# Editing a minibinder against NADP-retinol dehydrogenase

The surface that the binder covered on NADP-retinol dehydrogenase, an enzyme from bilaterian animals, was made of helices and the loops between them, with nonpolar side chains lying beside charged ones. The binder, a helical protein of 94 residues, met it with its second, third and fourth helices, a connecting loop and its C-terminal tail.

Target sequence, possibly one domain of the protein: MSRYLLPASVLGTAVGGAVLLKDYVAGGTCPSKATIPGKTVIVTGANTGIGKQTALELARRGGNVILACRDMEKCEAAARDIRGETLNHRVSARHLDLASLKSVREFAAKVIEEEERVDILINNAAVMRCPYWTTEDGFEMQLGVNYLGHFLLTNLLLDKLKASVPGRVVNLSSLAHVAGHVDLEDLNWQRRKYDTKAAYCQSKLALVLFTKELSRRLRGSGVTVNALHPGVARTELGRHTGMHRSTFSSFTLGPIFWLLVKSPQLAAQPSTYLAVAEELEGVSGKYFDGFKEKAPAPEAEDEELAQRLWAESARLVGLDMSHGSPVRGQSLSRSPLEQV

Starting binder: RRRRYSADDLEQLARFRRGIEGKDPRAVYRASFDFFDYLLKRRGAPDGSVDDLSAADLLELFEEFMEIARAIGMSREEAIEMFLVNLALNQSPR

In silico complex, binder last:
């Protein structure tokens, strides 16, 4: 018979609500109060949404924050907003188009030249729901922006990160990575019917594989690499009049549903946590659900796949063809920052 | 009442049920993508964006998805995770 009898349904709802609230506690505000004075942070896609909120939080904690964005007008506006809100003058905007390997190389070269250190790299930028488009380098657009651009950017900045102890790389994946499959023989969707959602899922699974492989390659370096999903952030749903007219039929499920869908401010808290939390020093190669480690999709745990994906990614972005590439397993210089 | 199912609804349900009988988690989620798109079209979001739905419509979508998932044997935890994956995939990026 039903487990939910009328007298027991009130008690069952209260107990169920308490259990769901306990499960949701990890999705709240970042539990770390750590500040990052003097540390340099790069956040990709930081002109809006989760990226802007992450940059805001890191600036509030005293970071030197570089917003890396494609649209410079919006990027400068976001930097101004953050400077005004936090009274932190060390918030700047720089052009980065992750759909252009040339742009990624130019951005990295300028950062290496102009910044004394890079302590925290947050690979936040993403595109989704695009038709079959290719980048100027011939990549499928979601793979190119979400994964390959970040793969190259991260590898070009590795020496700076290693010189900035402790260094941290944070990769924003997605809940959707669980539905992903990495097809090494056709990463760019050239030989099969394009599936927009599957391409997004592949790109986000690739980020988790990249996280795990880079972590293994960085063992002993003082640089950690972790991935997370930001959950489902509420868009500007508070502006829609329909949200305030929920029927009483949503009385029991409505509040629970809204606890599962995060504001942009709350969705930025896991990124902040991975970037600054002292208890995460030395924690690397992990996937996070909120503030807790979680097992990713089984395919993301395949070390051979991660190695093969790395090799193909390096070939695609021209890293194995670049002399002095940090990814080829050696730093060719000893930065004074690495020795302090 | 609001769970009256047309012939098209039943066909989409059958396709979804067949998809979740596989052991491949990837195939299970991909079957859900098509079904979720169908539910969005029925609710006036044919371009697949949940951002066009009111809070009330989103709650009704959630309730319908959970009822269907339960009816086809999916655990509550699996159904919630699958719904959230589909919600994330159908948000506007900008």

All structures and outcomes here came from a structure prediction model rather than from experiment, and real binding may differ. Each mutant was built on and compared with the reference, meaning the best design up to that point.

## Helix 4 and the patch around target Lys197

The first mutant combined L58A in helix 3 with L89R in helix 4 and was a far poorer predicted binder. In the reference, binder Leu58 lay against target Phe257, while binder Leu89 nestled among target Ala176, Lys197, Tyr200 and Cys201. The model could not place the mutant reliably. Arginine probably suited this largely nonpolar site badly, especially beside a lysine, although shortening Leu58 could also have hurt.

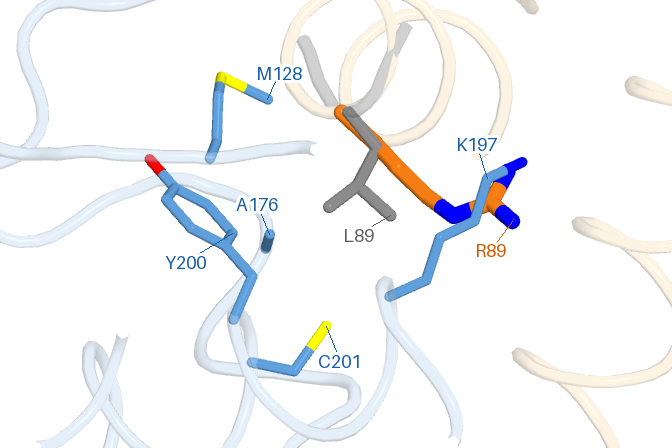
L89R laid onto the earlier pose, with the old side chain gray, the new one orange, and target Met128, Ala176, Lys197, Tyr200 and Cys201 blue. The close-ups each come from a single predicted structure, whose polar contacts are dashed; the text follows the consensus of the predictions, so the two can differ.

For R30L in helix 2 with L89K, the predicted effect was strongly negative. Again no dependable complex emerged. Leucine could not replace the salt bridge from binder Arg30 to target Asp195, and lysine brought a positive charge to the Leu89 site. Both charged replacements thus suggested that position 89 needed a nonpolar side chain, though neither was tested alone.

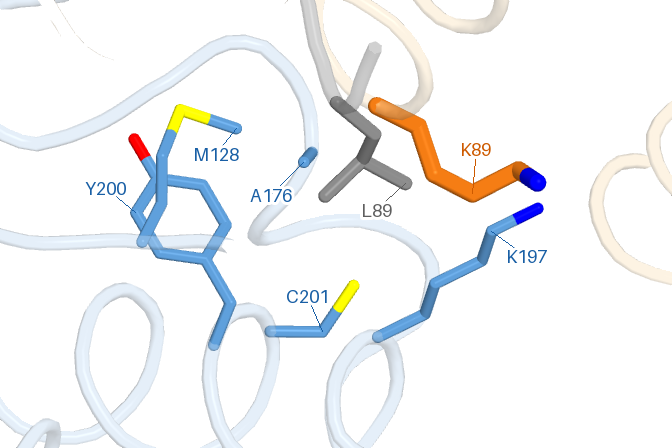
L89K with target Met128, Ala176, Lys197, Tyr200 and Cys201.

## Helix 2 and the tail

F33L in helix 2 and P93K in the tail were together predicted to diminish binding. The ring of binder Phe33 had spanned target Ala179, Lys197 and Cys201, whereas the smaller leucine reached only Ala179. Binder Pro93 had rested on target Met128, but lysine merely grazed target Arg129, Pro131 and Thr196. The binder shifted, bringing its Leu58 to target Leu253 and its Arg94 to target His240, apparently without making up for the lost packing.

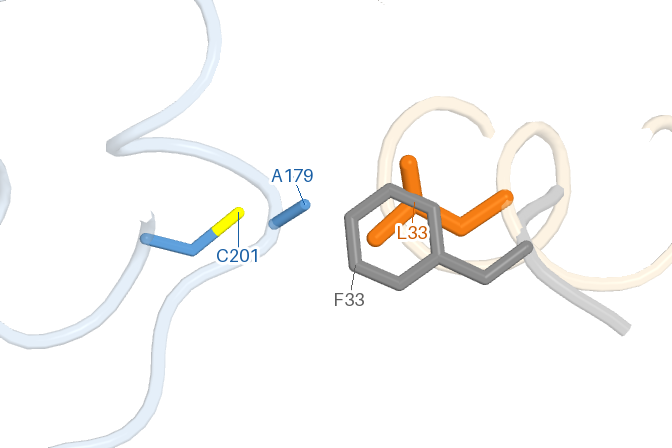
F33L, with the old binder laid onto the new pose, beside target Ala179 and Cys201.

With D37I in helix 2 and P93W, the design was much less likely to bind, by the model. Its position on the target was too uncertain to read new contacts. Isoleucine removed the charge that had paired binder Asp37 with target Lys197, and tryptophan may have been too bulky near target Met128. The starting design remained the reference.

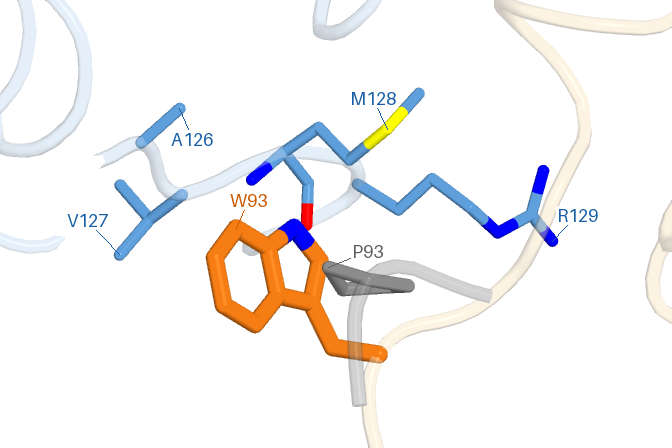
P93W laid onto the earlier pose, near target Ala126, Val127, Met128 and Arg129.

## The margins of the interface

L53F, in the loop before helix 3, and I80T, in helix 4, gave a better predicted binder. Binder Leu53 had made no consistent contact, while phenylalanine brushed target Leu237. Binder position 80 traded a faint contact with target Leu260 for one with target Leu20. Such light touches did not explain the gain, which may have involved the accompanying shift in pose. Both edits were carried forward in the new reference.

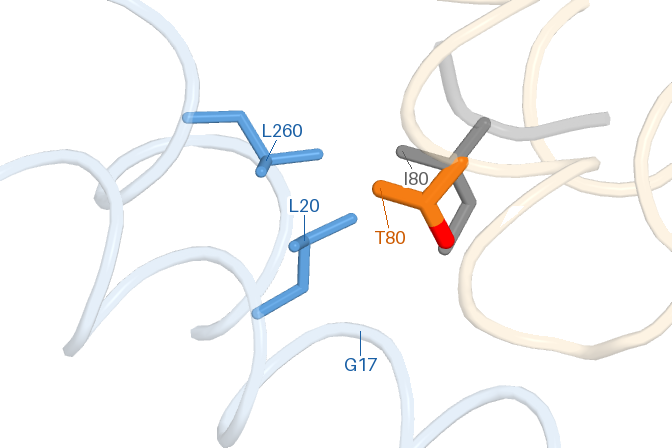
I80T with target Gly17, Leu20 and Leu260.

Y5L near the N-terminus and E60R in helix 3 left predicted binding about the same. Neither position engaged the target consistently, before or after. The binder moved and its Arg30 lost the salt bridge to target Asp195, suggesting that this pair was dispensable. The edits were not kept.

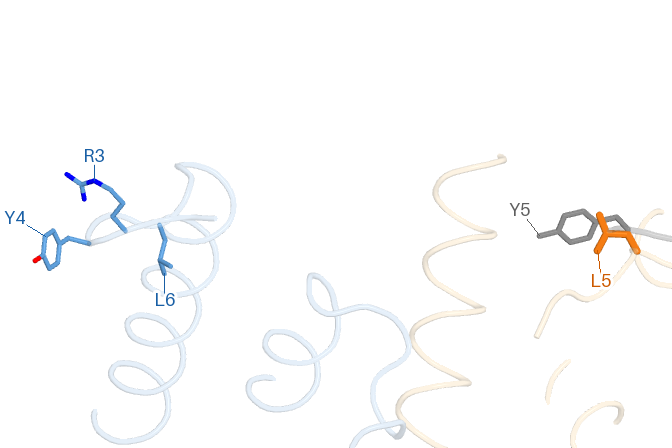
Y5L with target Arg3, Tyr4 and Leu6.

## The tail and the target's loops

The predicted effect of two tail edits, N90Q and S92A, was negative. Binder Asn90 had hydrogen-bonded to target Lys197, but the longer glutamine bonded to target Arg129 instead. Alanine at binder position 92 settled against target Met128, which serine had only skimmed. The pose shifted, and these contacts did not reveal which edit was responsible.

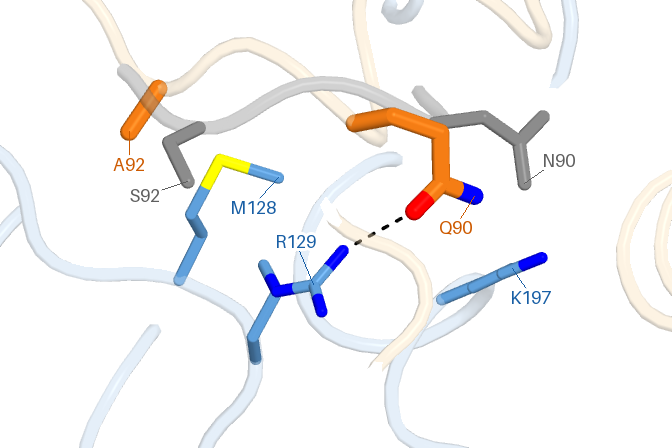
N90Q and S92A with target Met128, Arg129 and Lys197.

R2V at the N-terminus with Q91M in the tail was roughly neutral in the model. Binder position 2 had no lasting partner in either form. Binder Gln91 had hydrogen-bonded to the backbone of target Ala233, whereas methionine, in a shifted pose, leaned on target Val232. Nonpolar packing may have compensated for the missing bond. The reference was unchanged.

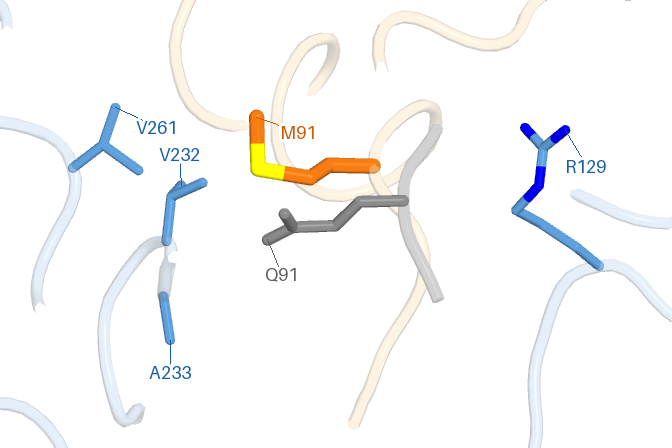
Q91M with target Arg129, Val232, Ala233 and Val261.

Pairing R1Q with the loop edit D51Y also made little predicted difference, and neither was retained. The binder's first residue stayed out of the interface. Its Asp51 had lightly touched target Leu237 and His240, and tyrosine brushed only Leu237. As the pose adjusted, binder Asn90 and the backbone of Ser92 gained hydrogen bonds to target Arg129, while binder Pro93 left target Met128. The tail seemed to have several comparable arrangements.

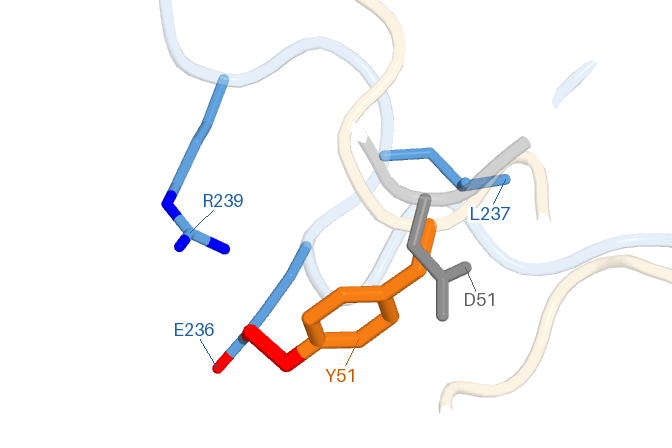
D51Y with target Glu236, Leu237 and Arg239.

The mutant carrying I68V in helix 3 and P93L was about as likely to bind as the reference, by the model, and did not replace it. Binder position 68 made no regular contact either way. In a shifted pose, binder Leu93 lay against target Ile50, Pro230, Val232 and Ala233 instead of Met128, so proline did not appear essential. Binder Asn90 also lost its bond to target Lys197, making that loss alone an unlikely explanation for the N90Q mutant's result.

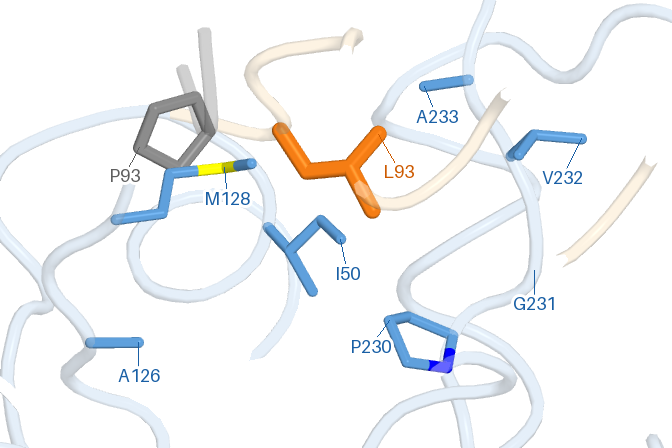
P93L with target Ile50, Met128, Pro230, Val232 and Ala233.

## Acidic residues of helices 2 and 3

E60L and E63Q, both in helix 3, were predicted to diminish binding sharply. Binder Glu63 had lain against target Ser249 and Leu253, while Glu60 had no stable partner. Afterward, binder Gln63 met target Thr13 and binder Leu60 grazed target Val10. The shift separated binder Leu59 from target Phe257 and binder Leu87 from target Val232, and broke the hydrogen bond from binder Arg26 to target His181. New contacts from binder Gln91 to target Arg129 and Leu237 evidently did not compensate. Because E60R had been tolerated, suspicion fell on losing Glu63 or adding a greasy side chain at position 60.

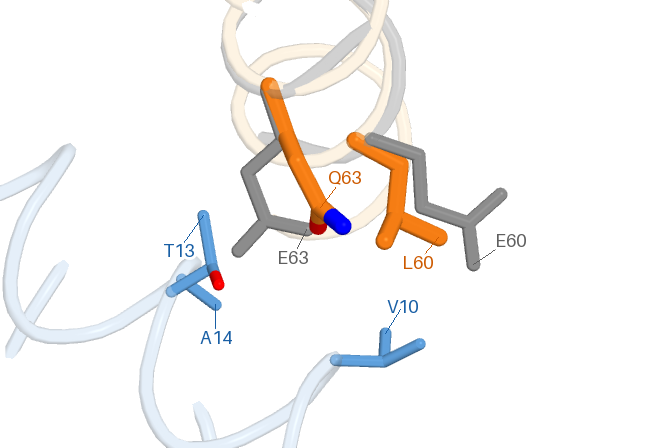
E63Q and E60L, with the old binder laid onto the new pose, near target Val10, Thr13 and Ala14.

D37N together with A88G in helix 4 produced a much poorer predicted binder. The salt bridge from binder Asp37 to target Lys197 became a hydrogen bond. Glycine, like alanine, only skimmed target Met128 and Val232, and binder Gln91 gained contact with target Leu237. As with D37I, losing the negative charge was a plausible cause, but glycine could also have destabilized helix 4.

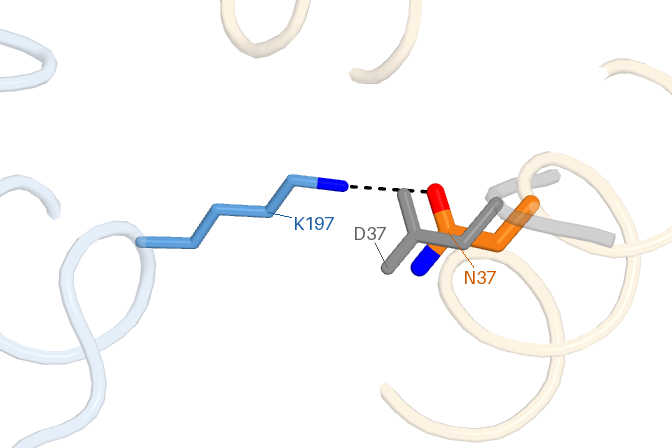
D37N with target Lys197.

## The nonpolar faces of helices 3 and 4

L59A in helix 3 and V85I in helix 4 were predicted to boost binding greatly. Binder Leu59 had contacted target Ser250, Leu253, Gly254 and Phe257, of which alanine kept only Ser250. Binder Val85 had covered target Leu175 and Ala176, whereas isoleucine covered Ala176 and Val178.

The binder resettled, with its Val50 against target Val261, its Ala55 against target Gly254, and its Asp51 backbone hydrogen-bonded to target Lys262. In exchange, binder Leu84, Leu87 and Gln91 parted from target Leu260, Val232 and Ala233, respectively. A smaller residue at 59 may have let helix 3 seat differently while isoleucine filled its nonpolar patch better, but the two contributions could not be separated. This mutant became the reference.

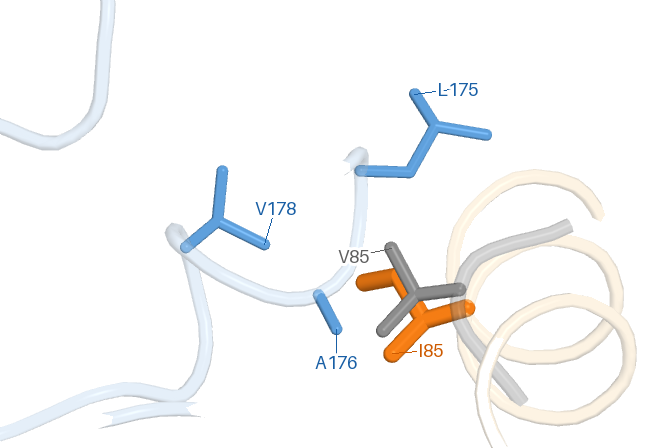
V85I with target Leu175, Ala176 and Val178.

A88M in helix 4 with S92A in the tail had a strongly negative predicted effect. Binder Ala88 had just reached target Met128 and Ser174, whereas methionine pressed against Met128 and Glu236. Binder position 92 swapped a faint contact with target Met128 for one with Arg129. The binder adopted a different pose, perhaps because the previous one had no room for methionine, although S92A had now appeared in two poorer mutants. Neither edit was kept.

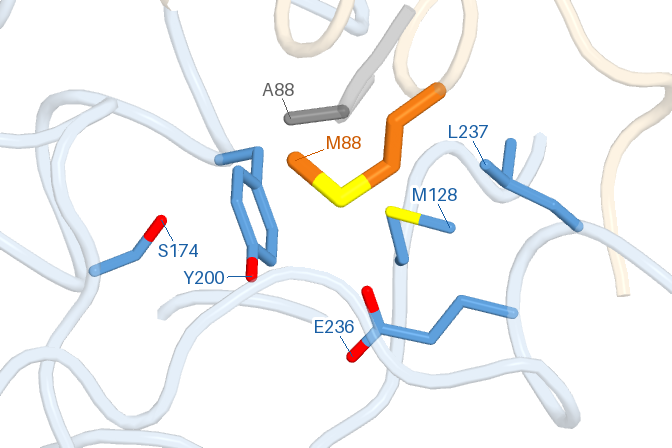
A88M with target Met128, Ser174, Tyr200, Glu236 and Leu237.

## The interface as a whole

The best design carried L53F, L59A, I80T and V85I. It was a far better predicted binder than the starting design, with a confidently modelled interface.

Final binder: RRRRYSADDLEQLARFRRGIEGKDPRAVYRASFDFFDYLLKRRGAPDGSVDDFSAADLAELFEEFMEIARAIGMSREEATEMFLINLALNQSPR

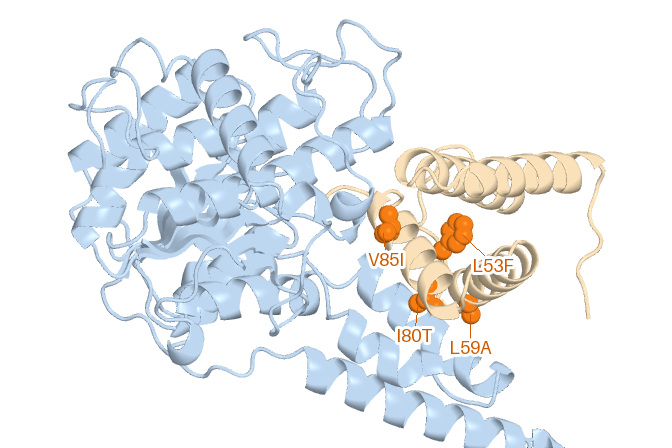
The final complex, with the target pale blue, the binder pale orange, and the side chains changed by L53F, L59A, I80T and V85I as orange spheres.

The predictions favored nonpolar coverage of two target patches. Binder Tyr29, Phe33, Ile85 and Leu89 covered the region formed by target Ala176, Val178, Ala179, Lys197, Tyr200 and Cys201. Binder Leu58, Phe62, Phe83, Leu84 and Leu87 gathered around target Phe257, with small alanines at binder positions 55 and 59 nearby. Polar contacts framed this packing: binder Asp37 and Glu81 formed salt bridges with target Lys197 and Arg234, and binder Arg26 and Glu63 hydrogen-bonded to target His181 and Ser250.

Since every mutant carried two edits, the preferences at single positions remained inferences. Within that limit, the predictions favored a binder with an aromatic ring at 33, acids at 37 and 63, leucine at 58 and 89, alanine at 88, and alanine at 59 paired with isoleucine at 85. They tolerated changes near the N-terminus and some in the tail. They disfavored a positive charge at 89, loss of the charge at 37, and either glycine or a long side chain at 88.